Biochemist: The target is a RadC-like JAB domain-containing protein from Lactobacillaceae: MRLIPVKQAENILKQVCKPGKNIAIVLLTRKKDRSLKIERSEHLLTVTEQGYRNETKYISFDNHEGKVILRQAFKREFPRSHEVYINSHWHD

The starting nanobody is: QVQLQESGGGLVQAGGSLRLSCAASGGTSSLKMMGWFRQAPGKEREFVAASPRSGGGTYYADSVRGRFTISRDNAKNTVYLEMNSLKPEDTAVYYCAANSRNVFSDTNLDLIPFWGQGTQVTVSS

A model of the two together, with the target as the first chain:
Amino acid sequence: MRLIPVKQAENILKQVCKPGKNIAIVLLTRKKDRSLKIERSEHLLTVTEQGYRNETKYISFDNHEGKVILRQAFKREFPRSHEVYINSHWHD
Amino acid sequence: QVQLQESGGGLVQAGGSLRLSCAASGGTSSLKMMGWFRQAPGKEREFVAASPRSGGGTYYADSVRGRFTISRDNAKNTVYLEMNSLKPEDTAVYYCAANSRNVFSDTNLDLIPFWGQGTQVTVSS
Repeated sequence: MRLIPVKQAENILKQVCKPGKNIAIVLLTRKKDRSLKIERSEHLLTVTEQGYRNETKYISFDNHEGKVILRQAFKREFPRSHEVYINSHWHD
Repeated sequence: QVQLQESGGGLVQAGGSLRLSCAASGGTSSLKMMGWFRQAPGKEREFVAASPRSGGGTYYADSVRGRFTISRDNAKNTVYLEMNSLKPEDTAVYYCAANSRNVFSDTNLDLIPFWGQGTQVTVSS
């Protein structure tokens, strides 16, 4: 698990909204009290918030709606973060 | 107005199979996500499976993955749930759900505007 700038995390979230390899990404606050988990499987996203909301959303790729949902979730859970922890796992 | 009608529920022995159907009518060309939730006695309604209108695969709750298969016939505006290797804990009222958006939530059920009346599935041991 490594610490990255918030701008880098935002760019990763934009890229994960595109079809690609299966990946699981967990973003955490520095205190690790809030998190955003993104699971991509081909053309599907599962987005899990833990913190101010505790909710899982199941999203089929719609380039506009998926990006909006992820951006809103990230802004909600990381509103004042300058850096976030990231853990990622690629698999086939 | 969109209406959803489930069918195919019933009583089955553990290890058995059932196939649920949900036919949608009224304004159905706008439906994107369709799927299934269930509610066991004394429990909250929980996500089971979902299928987008087109493109990509399907979603399953962990508790049913490998045993249940969701499929969809867009020409008939119908979604199916094939349930295999049924367990007593699968006993619930199964609800068809639909959204004009390509999203379901497991806890924010207000996000999902269209629901069927439900069909009972009972799995005896």

Structural biologist: Every structure and effect we discuss is predicted, and none comes from a measurement.

Biochemist: Numbering sequentially along each chain, what's the verdict on R101->F in the binder's CDR3?

Structural biologist: R101 lies against the target's helix residue E65 and forms a salt bridge with it. The mutation is predicted to be strongly detrimental. No reliable bound arrangement emerges, plausibly because phenylalanine cannot pair with that negative charge.

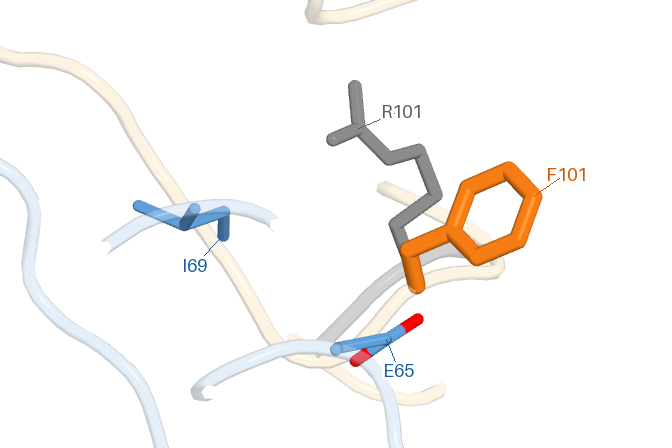
R101->F is shown near target E65 and I69, with the old side chain gray, the new one orange and target residues blue. Throughout, dashed lines are the polar contacts of just the one model drawn; the text follows the consensus of the predictions, so the two can differ.

Biochemist: I'm tempted to drop R101->N from the panel. Would I miss a better predicted binder?

Structural biologist: This replaces the same partner of target E65. No, drop it; predicted binding declines. The placement is again uncertain, suggesting that a short polar group cannot replace arginine's reach and charge.

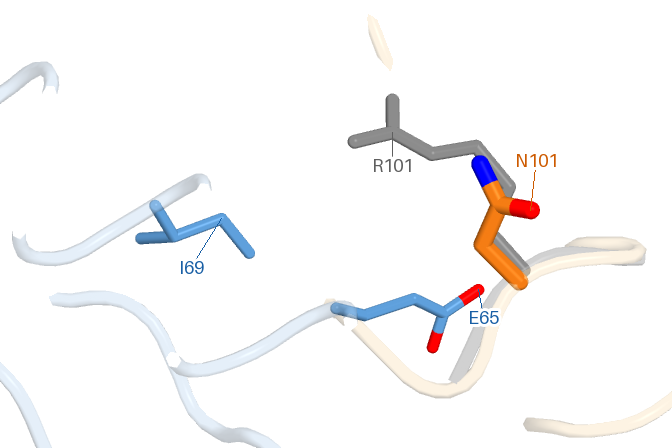
R101->N is shown near target E65 and I69.

Biochemist: Rate S100->N: helps, hurts, or neutral?

Structural biologist: S100, in CDR3, has no consistent contact with the target. Neutral, by prediction. Asparagine finds no steady partner either, which probably explains it, and serine stays.

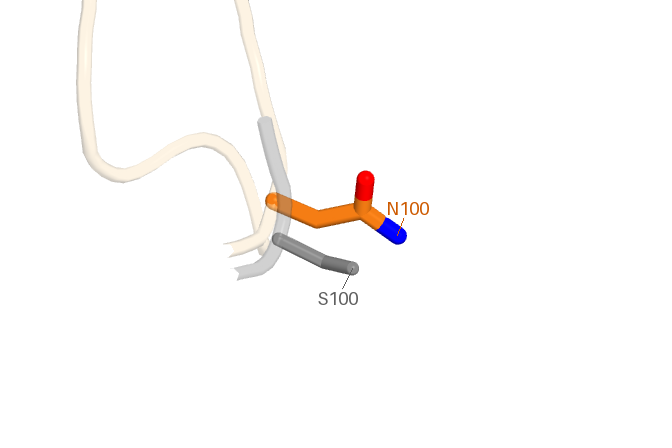
S100->N is shown with no target residue close enough to draw.

Biochemist: True or false: with T107->K, the nanobody is no longer predicted to bind as well as the parent sequence.

Structural biologist: T107, in CDR3, only grazes target N54 and E55. False; it is predicted to bind better. Lysine settles against E55, while binder S105 stops packing there. Closer contact with this target strand may explain the gain, though no salt bridge appears. K107 joins the parent sequence.

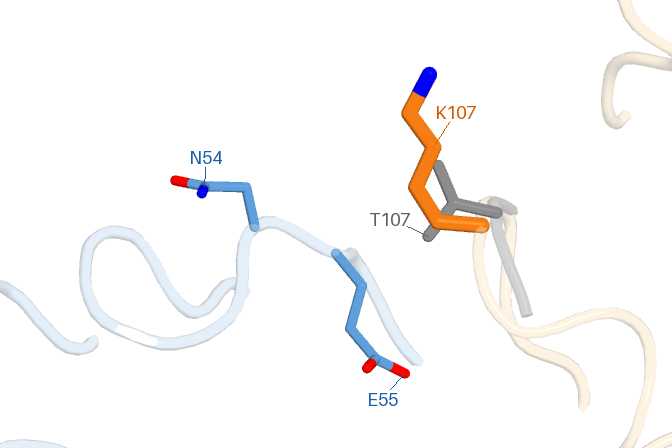
T107->K is shown beside target N54 and E55.

Biochemist: Suppose someone swaps in V103->Y. Is that an upgrade?

Structural biologist: V103, in CDR3, nestles against target K57, I59 and I69. No, a predicted downgrade. Tyrosine touches the same residues, but its surroundings adjust. Binder N102 trades packing on target S60 for hydrogen bonds to the S60 backbone and N63, and binder S54 meets target D62. The ring may be too bulky to fit comfortably.

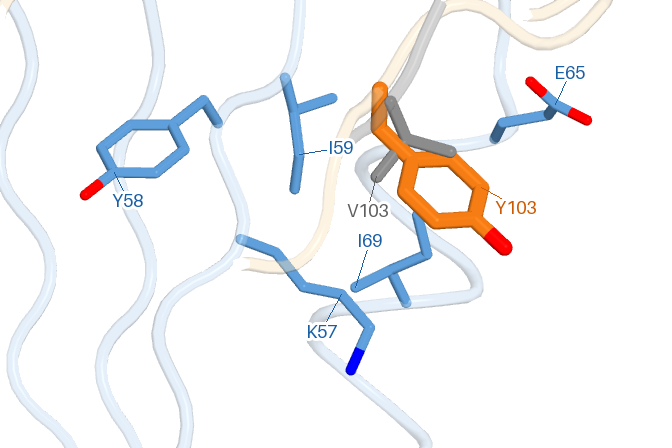
V103->Y is shown among target K57, Y58, I59, E65 and I69.

Biochemist: Verdict on Y59->I + N102->G?

Structural biologist: Y59, in CDR2, rests on target L44 and Y58 and hydrogen-bonds to the backbone of target I59 and S60. N102, in CDR3, touches target S60, pairs backbones with it and hydrogen-bonds to target D62. Beneficial in the prediction, so both enter the parent sequence.

Isoleucine keeps the hydrophobic contacts without the hydrogen bonds, and glycine keeps the backbone pairing. Binder K32 gains a hydrogen bond to the target's D62 backbone, although binder P52 and V103 lose contact with target S60 and I59, respectively. Smaller side chains may let the loops settle better, but neither mutation can take sole credit.

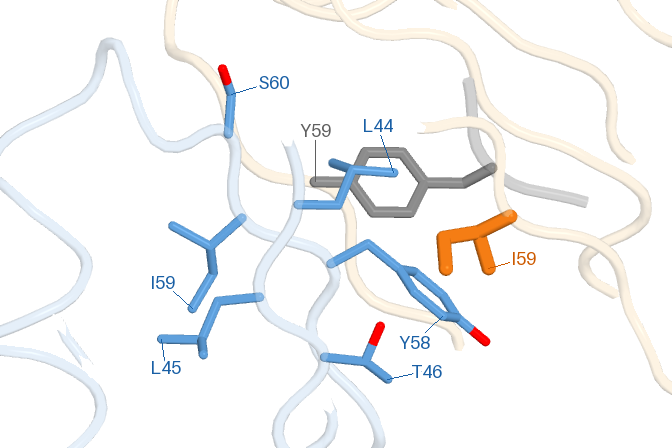
Y59->I is shown with target L44, L45, T46, Y58, I59 and S60.

Biochemist: Would I miss a better predicted binder by dropping M33->E + F104->A?

Structural biologist: M33, in CDR1, brushes target L44, Y58, I59 and S60, while F104, in CDR3, pairs backbones with target Y58. No, drop it; predicted binding falls sharply, with no convincing complex. A charge beside hydrophobic residues could be responsible, as could losing a ring that supports the loop.

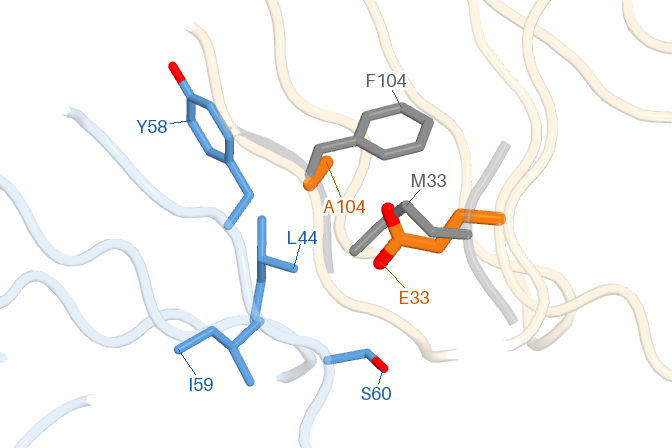
M33->E + F104->A is shown near target L44, Y58, I59 and S60.

Biochemist: Does G102->L help, hurt, or do nothing?

Structural biologist: G102 pairs backbones with target S60. The mutation hurts predicted binding badly. Leucine keeps that bond and presses on target S60 and D62. Binder P52 shifts from target L44 to S60, and binder K32 loses its bond to D62. The added bulk probably displaces neighboring loops.

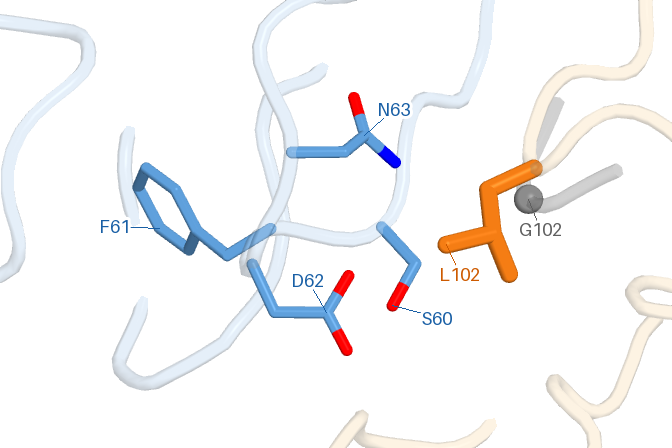
G102->L is shown beside target S60, F61, D62 and N63.

Biochemist: True or false: with D106->G, predicted binding falls below that of the parent sequence.

Structural biologist: D106, in CDR3, lies against target T56 and hydrogen-bonds to its backbone through both main chain and side chain. True, modelled binding is weaker. Of those contacts, glycine retains only the backbone pairing. At target E55, binder S105 loses a hydrogen bond while binder K107 gains one. Aspartate's side chain may help steady this stretch.

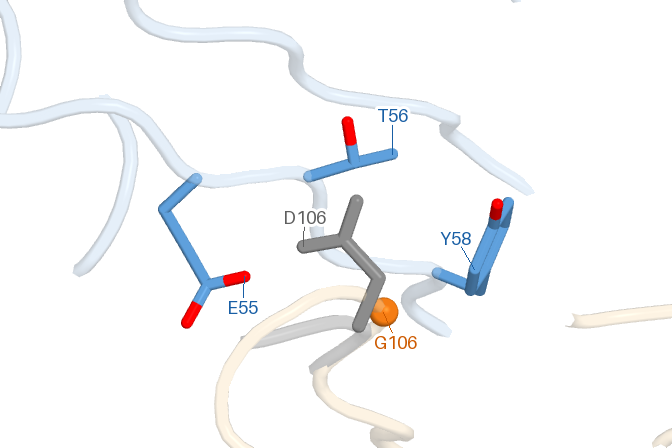
D106->G is shown with target E55, T56 and Y58.

Biochemist: Would swapping in G57->S be an upgrade?

Structural biologist: G57, in CDR2, skims target S41, H43 and L44. No, the prediction is more of a wash, so glycine stays. Serine hydrogen-bonds to target S41 and the backbone of E42 and H43, but those bonds may merely replace ones made with water.

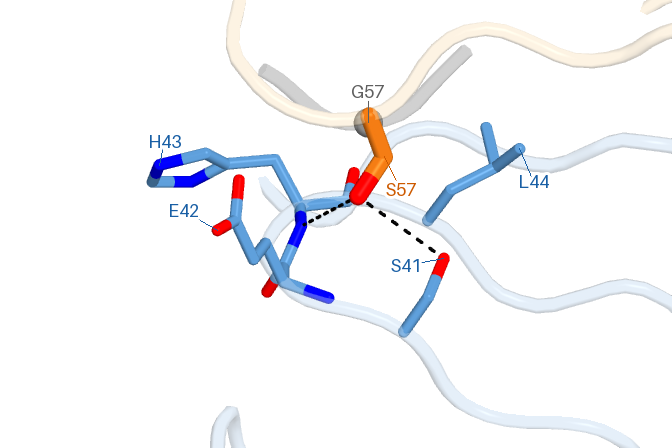
G57->S is shown near target S41, E42, H43 and L44.

Biochemist: Verdict on G57->S + G102->S?

Structural biologist: Binder G57 has only those glancing contacts, and G102 has its backbone bond to target S60. Detrimental, as computed. S57 hydrogen-bonds to target E42, and S102 adds bonds to target D62 and E65, yet binder K32 loses its bond to D62. Since G57->S alone is neutral, the side chain at 102 is the likelier cause.

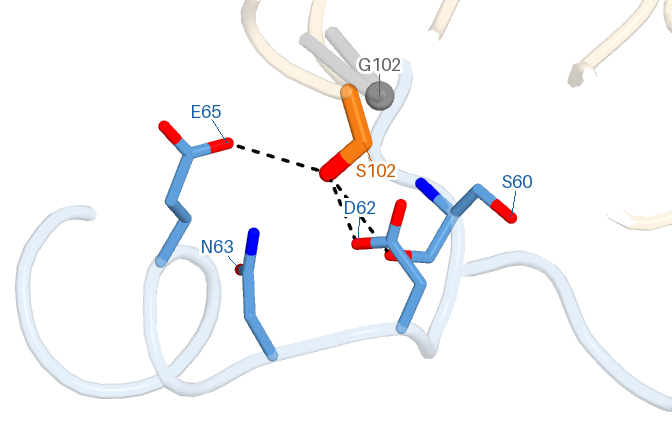
G102->S is shown with target S60, D62, N63 and E65.

Biochemist: I'm inclined to skip G56->S + D106->S. Would I lose a better mutant?

Structural biologist: G56, in CDR2, scarcely reaches target H43, and D106 holds target T56. No, skip it; expected binding drops steeply. S56 remains peripheral and S106 keeps the same kinds of contact with T56, so the contacts don't explain the loss.

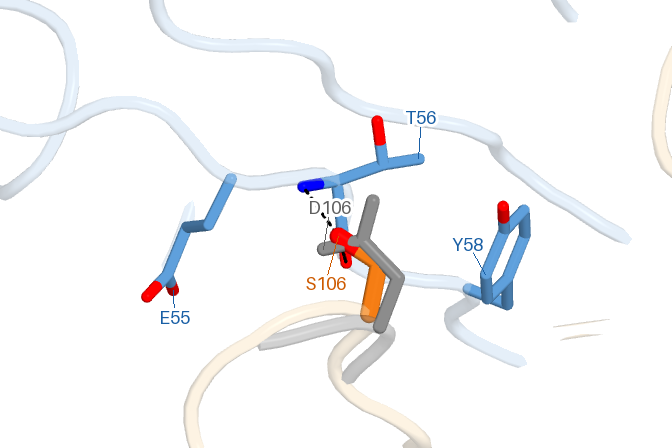
D106->S is shown with target E55, T56 and Y58.

Biochemist: Rate K107->A: helps, hurts, or neutral?

Structural biologist: K107 leans on target E55. Neutral in the prediction, and lysine stays. Alanine also packs there, suggesting that lysine's advantage over threonine owes more to local fit than to positive charge.

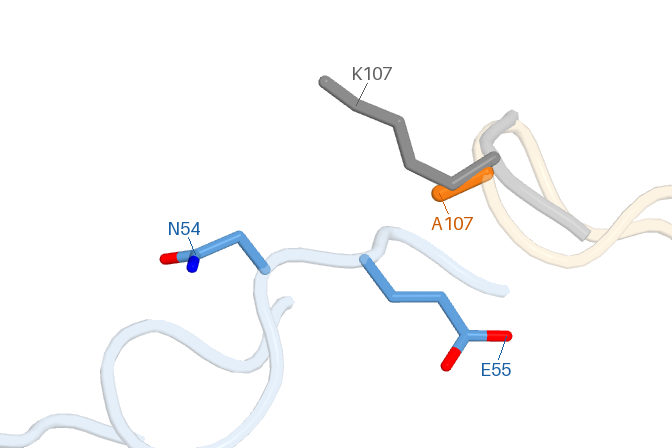
K107->A is shown beside target N54 and E55.

Biochemist: True or false: G55->D + T58->H is expected to weaken binding.

Structural biologist: These CDR2 residues lightly touch target H43 and L44, respectively. False; the mutant is predicted to bind about as well. Both replacements remain marginal contacts, probably too peripheral to matter, and neither is kept.

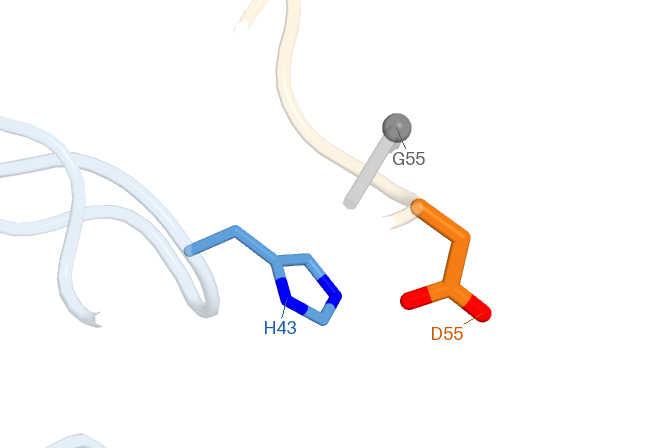
G55->D is shown near target H43.

Biochemist: Suppose someone puts in P52->V. An upgrade?

Structural biologist: P52, in CDR2, sits against target L44. Yes, a predicted upgrade. Valine reaches both L44 and S60 on the target, and binder M33 now packs against target Y58, although binder V103 loses target K57. A small branched side chain seems to fit this strand surface better. V52 joins the parent sequence.

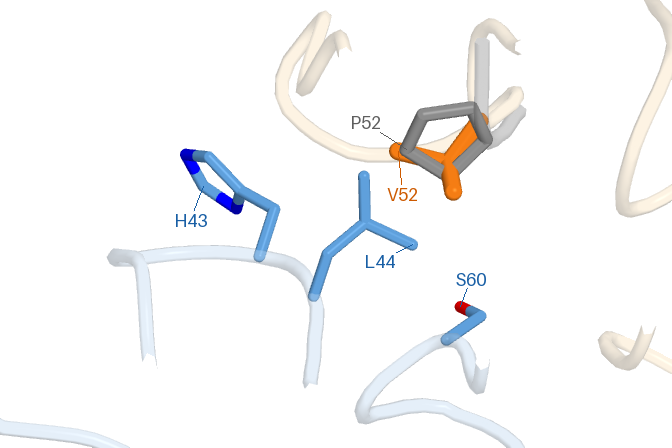
P52->V is shown with target H43, L44 and S60.

Biochemist: Verdict on M33->Y + G57->Y?

Structural biologist: M33 now lies across target Y58, I59 and S60, while G57 has no stable contact. Strongly detrimental, by prediction. Y33 instead meets target L44 and hydrogen-bonds to the Y58 and S60 backbone, while Y57 just grazes target S41. Binder K32 loses its bond to target D62, and V52 loses target S60. Crowding at 33 is plausible, but the two effects can't be separated.

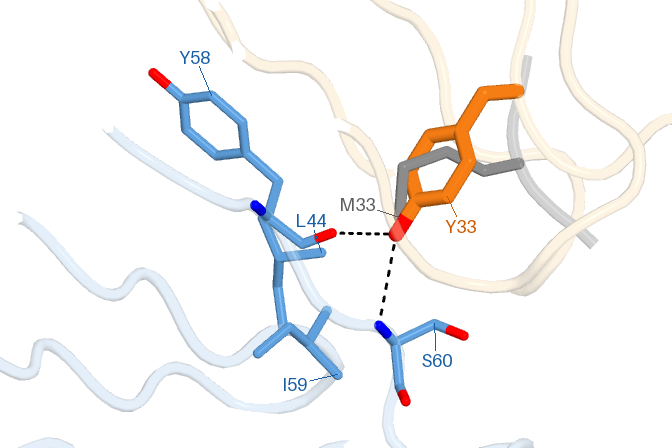
M33->Y is shown among target L44, Y58, I59 and S60.

Biochemist: What about G102->L on the current parent sequence? Would dropping it cost me a better predicted binder?

Structural biologist: G102's backbone now hydrogen-bonds to target S60 and N63. No, drop it; computed binding declines. Leucine adds packing against S60, and binder V103 gains target I59 and I69. However, the N63 bond disappears, binder K32 releases target D62, and M33 leaves target Y58. The extra packing apparently cannot repay those losses.

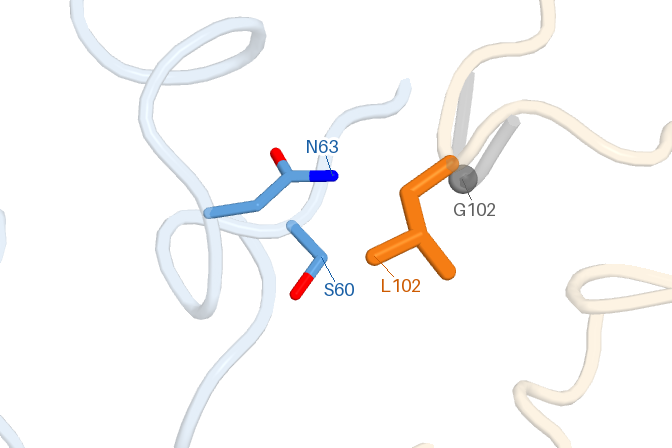
G102->L is shown beside target S60 and N63.

Biochemist: How do you rate G102->A?

Structural biologist: It starts from the same backbone bonds to target S60 and N63. It hurts predicted binding. Alanine keeps the S60 bond and packs there, but suffers the same losses at target N63, D62 and Y58 as leucine. Even a methyl group seems too much, whether through crowding or by restricting the backbone's shape.

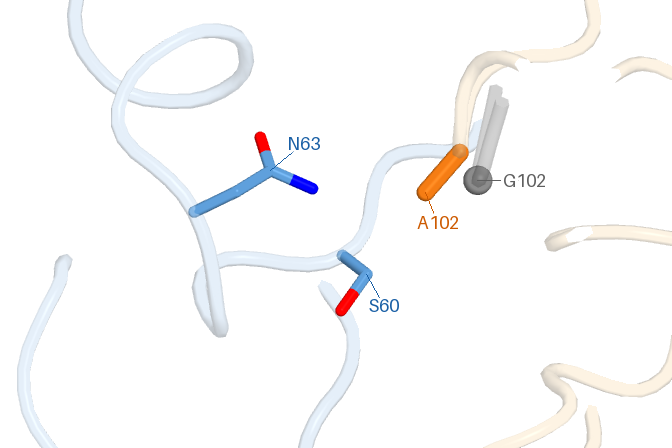
G102->A is shown beside target S60 and N63.

Biochemist: True or false: with K32->Y + D106->L, modelled binding is weaker than for the parent sequence.

Structural biologist: K32, in CDR1, touches target D62 and hydrogen-bonds to its backbone, and D106 does likewise with target T56. True, it is predicted to bind far less well. No dependable placement emerges. Losing polar anchors at both ends of the paired strand may be why, though each mutation's share is unknown.

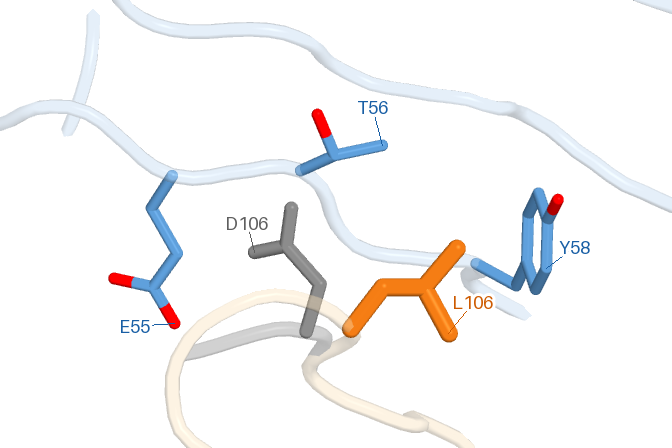
D106->L is shown with target E55, T56 and Y58.

Biochemist: Which sequence comes out best overall?

Structural biologist: The one carrying P52->V + Y59->I + N102->G + T107->K, which has a confidently modelled interface and is predicted to bind far better than the start: QVQLQESGGGLVQAGGSLRLSCAASGGTSSLKMMGWFRQAPGKEREFVAASVRSGGGTIYADSVRGRFTISRDNAKNTVYLEMNSLKPEDTAVYYCAANSRGVFSDKNLDLIPFWGQGTQVTVSS

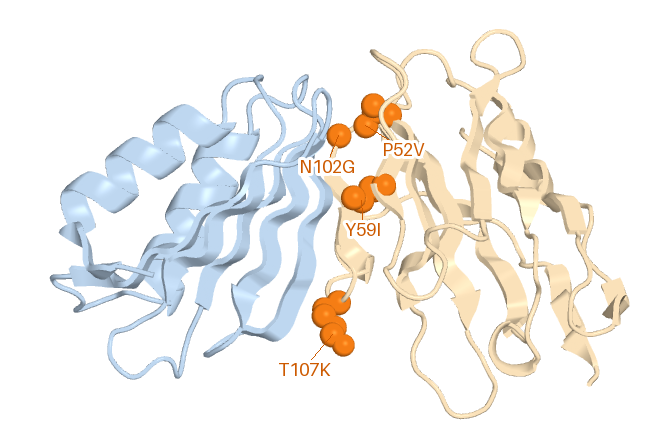
The whole final complex is shown with the target pale blue, the binder pale orange and side chains that differ from the start as orange spheres.

Biochemist: So what does this target want from a binder?

Structural biologist: The predictions favor a CDR3 that runs along the target's strand, with binder G102, F104 and D106 pairing backbones with target S60, Y58 and T56. They prefer glycine at 102, aspartate at 106 and arginine at 101, which forms the salt bridge to target E65. Binder S105 hydrogen-bonds to target E55, and either lysine or alanine at 107 can rest against that glutamate.

Alongside, they favor hydrophobic cover for target L44 and Y58, supplied by binder M33, V52, I59 and framework F47, while binder K32 and S54 offer hydrogen bonds to target D62.

They disfavor any tested side chain at binder position 102, tyrosine at 103, and the uncharged replacements for R101 or D106. Changes to binder K32, M33 and F104 also fare badly, though only paired mutations test them. Changes at binder positions 55 to 58 bring no predicted gain, and extra contacts appear to be a poor trade whenever they disturb the existing anchors.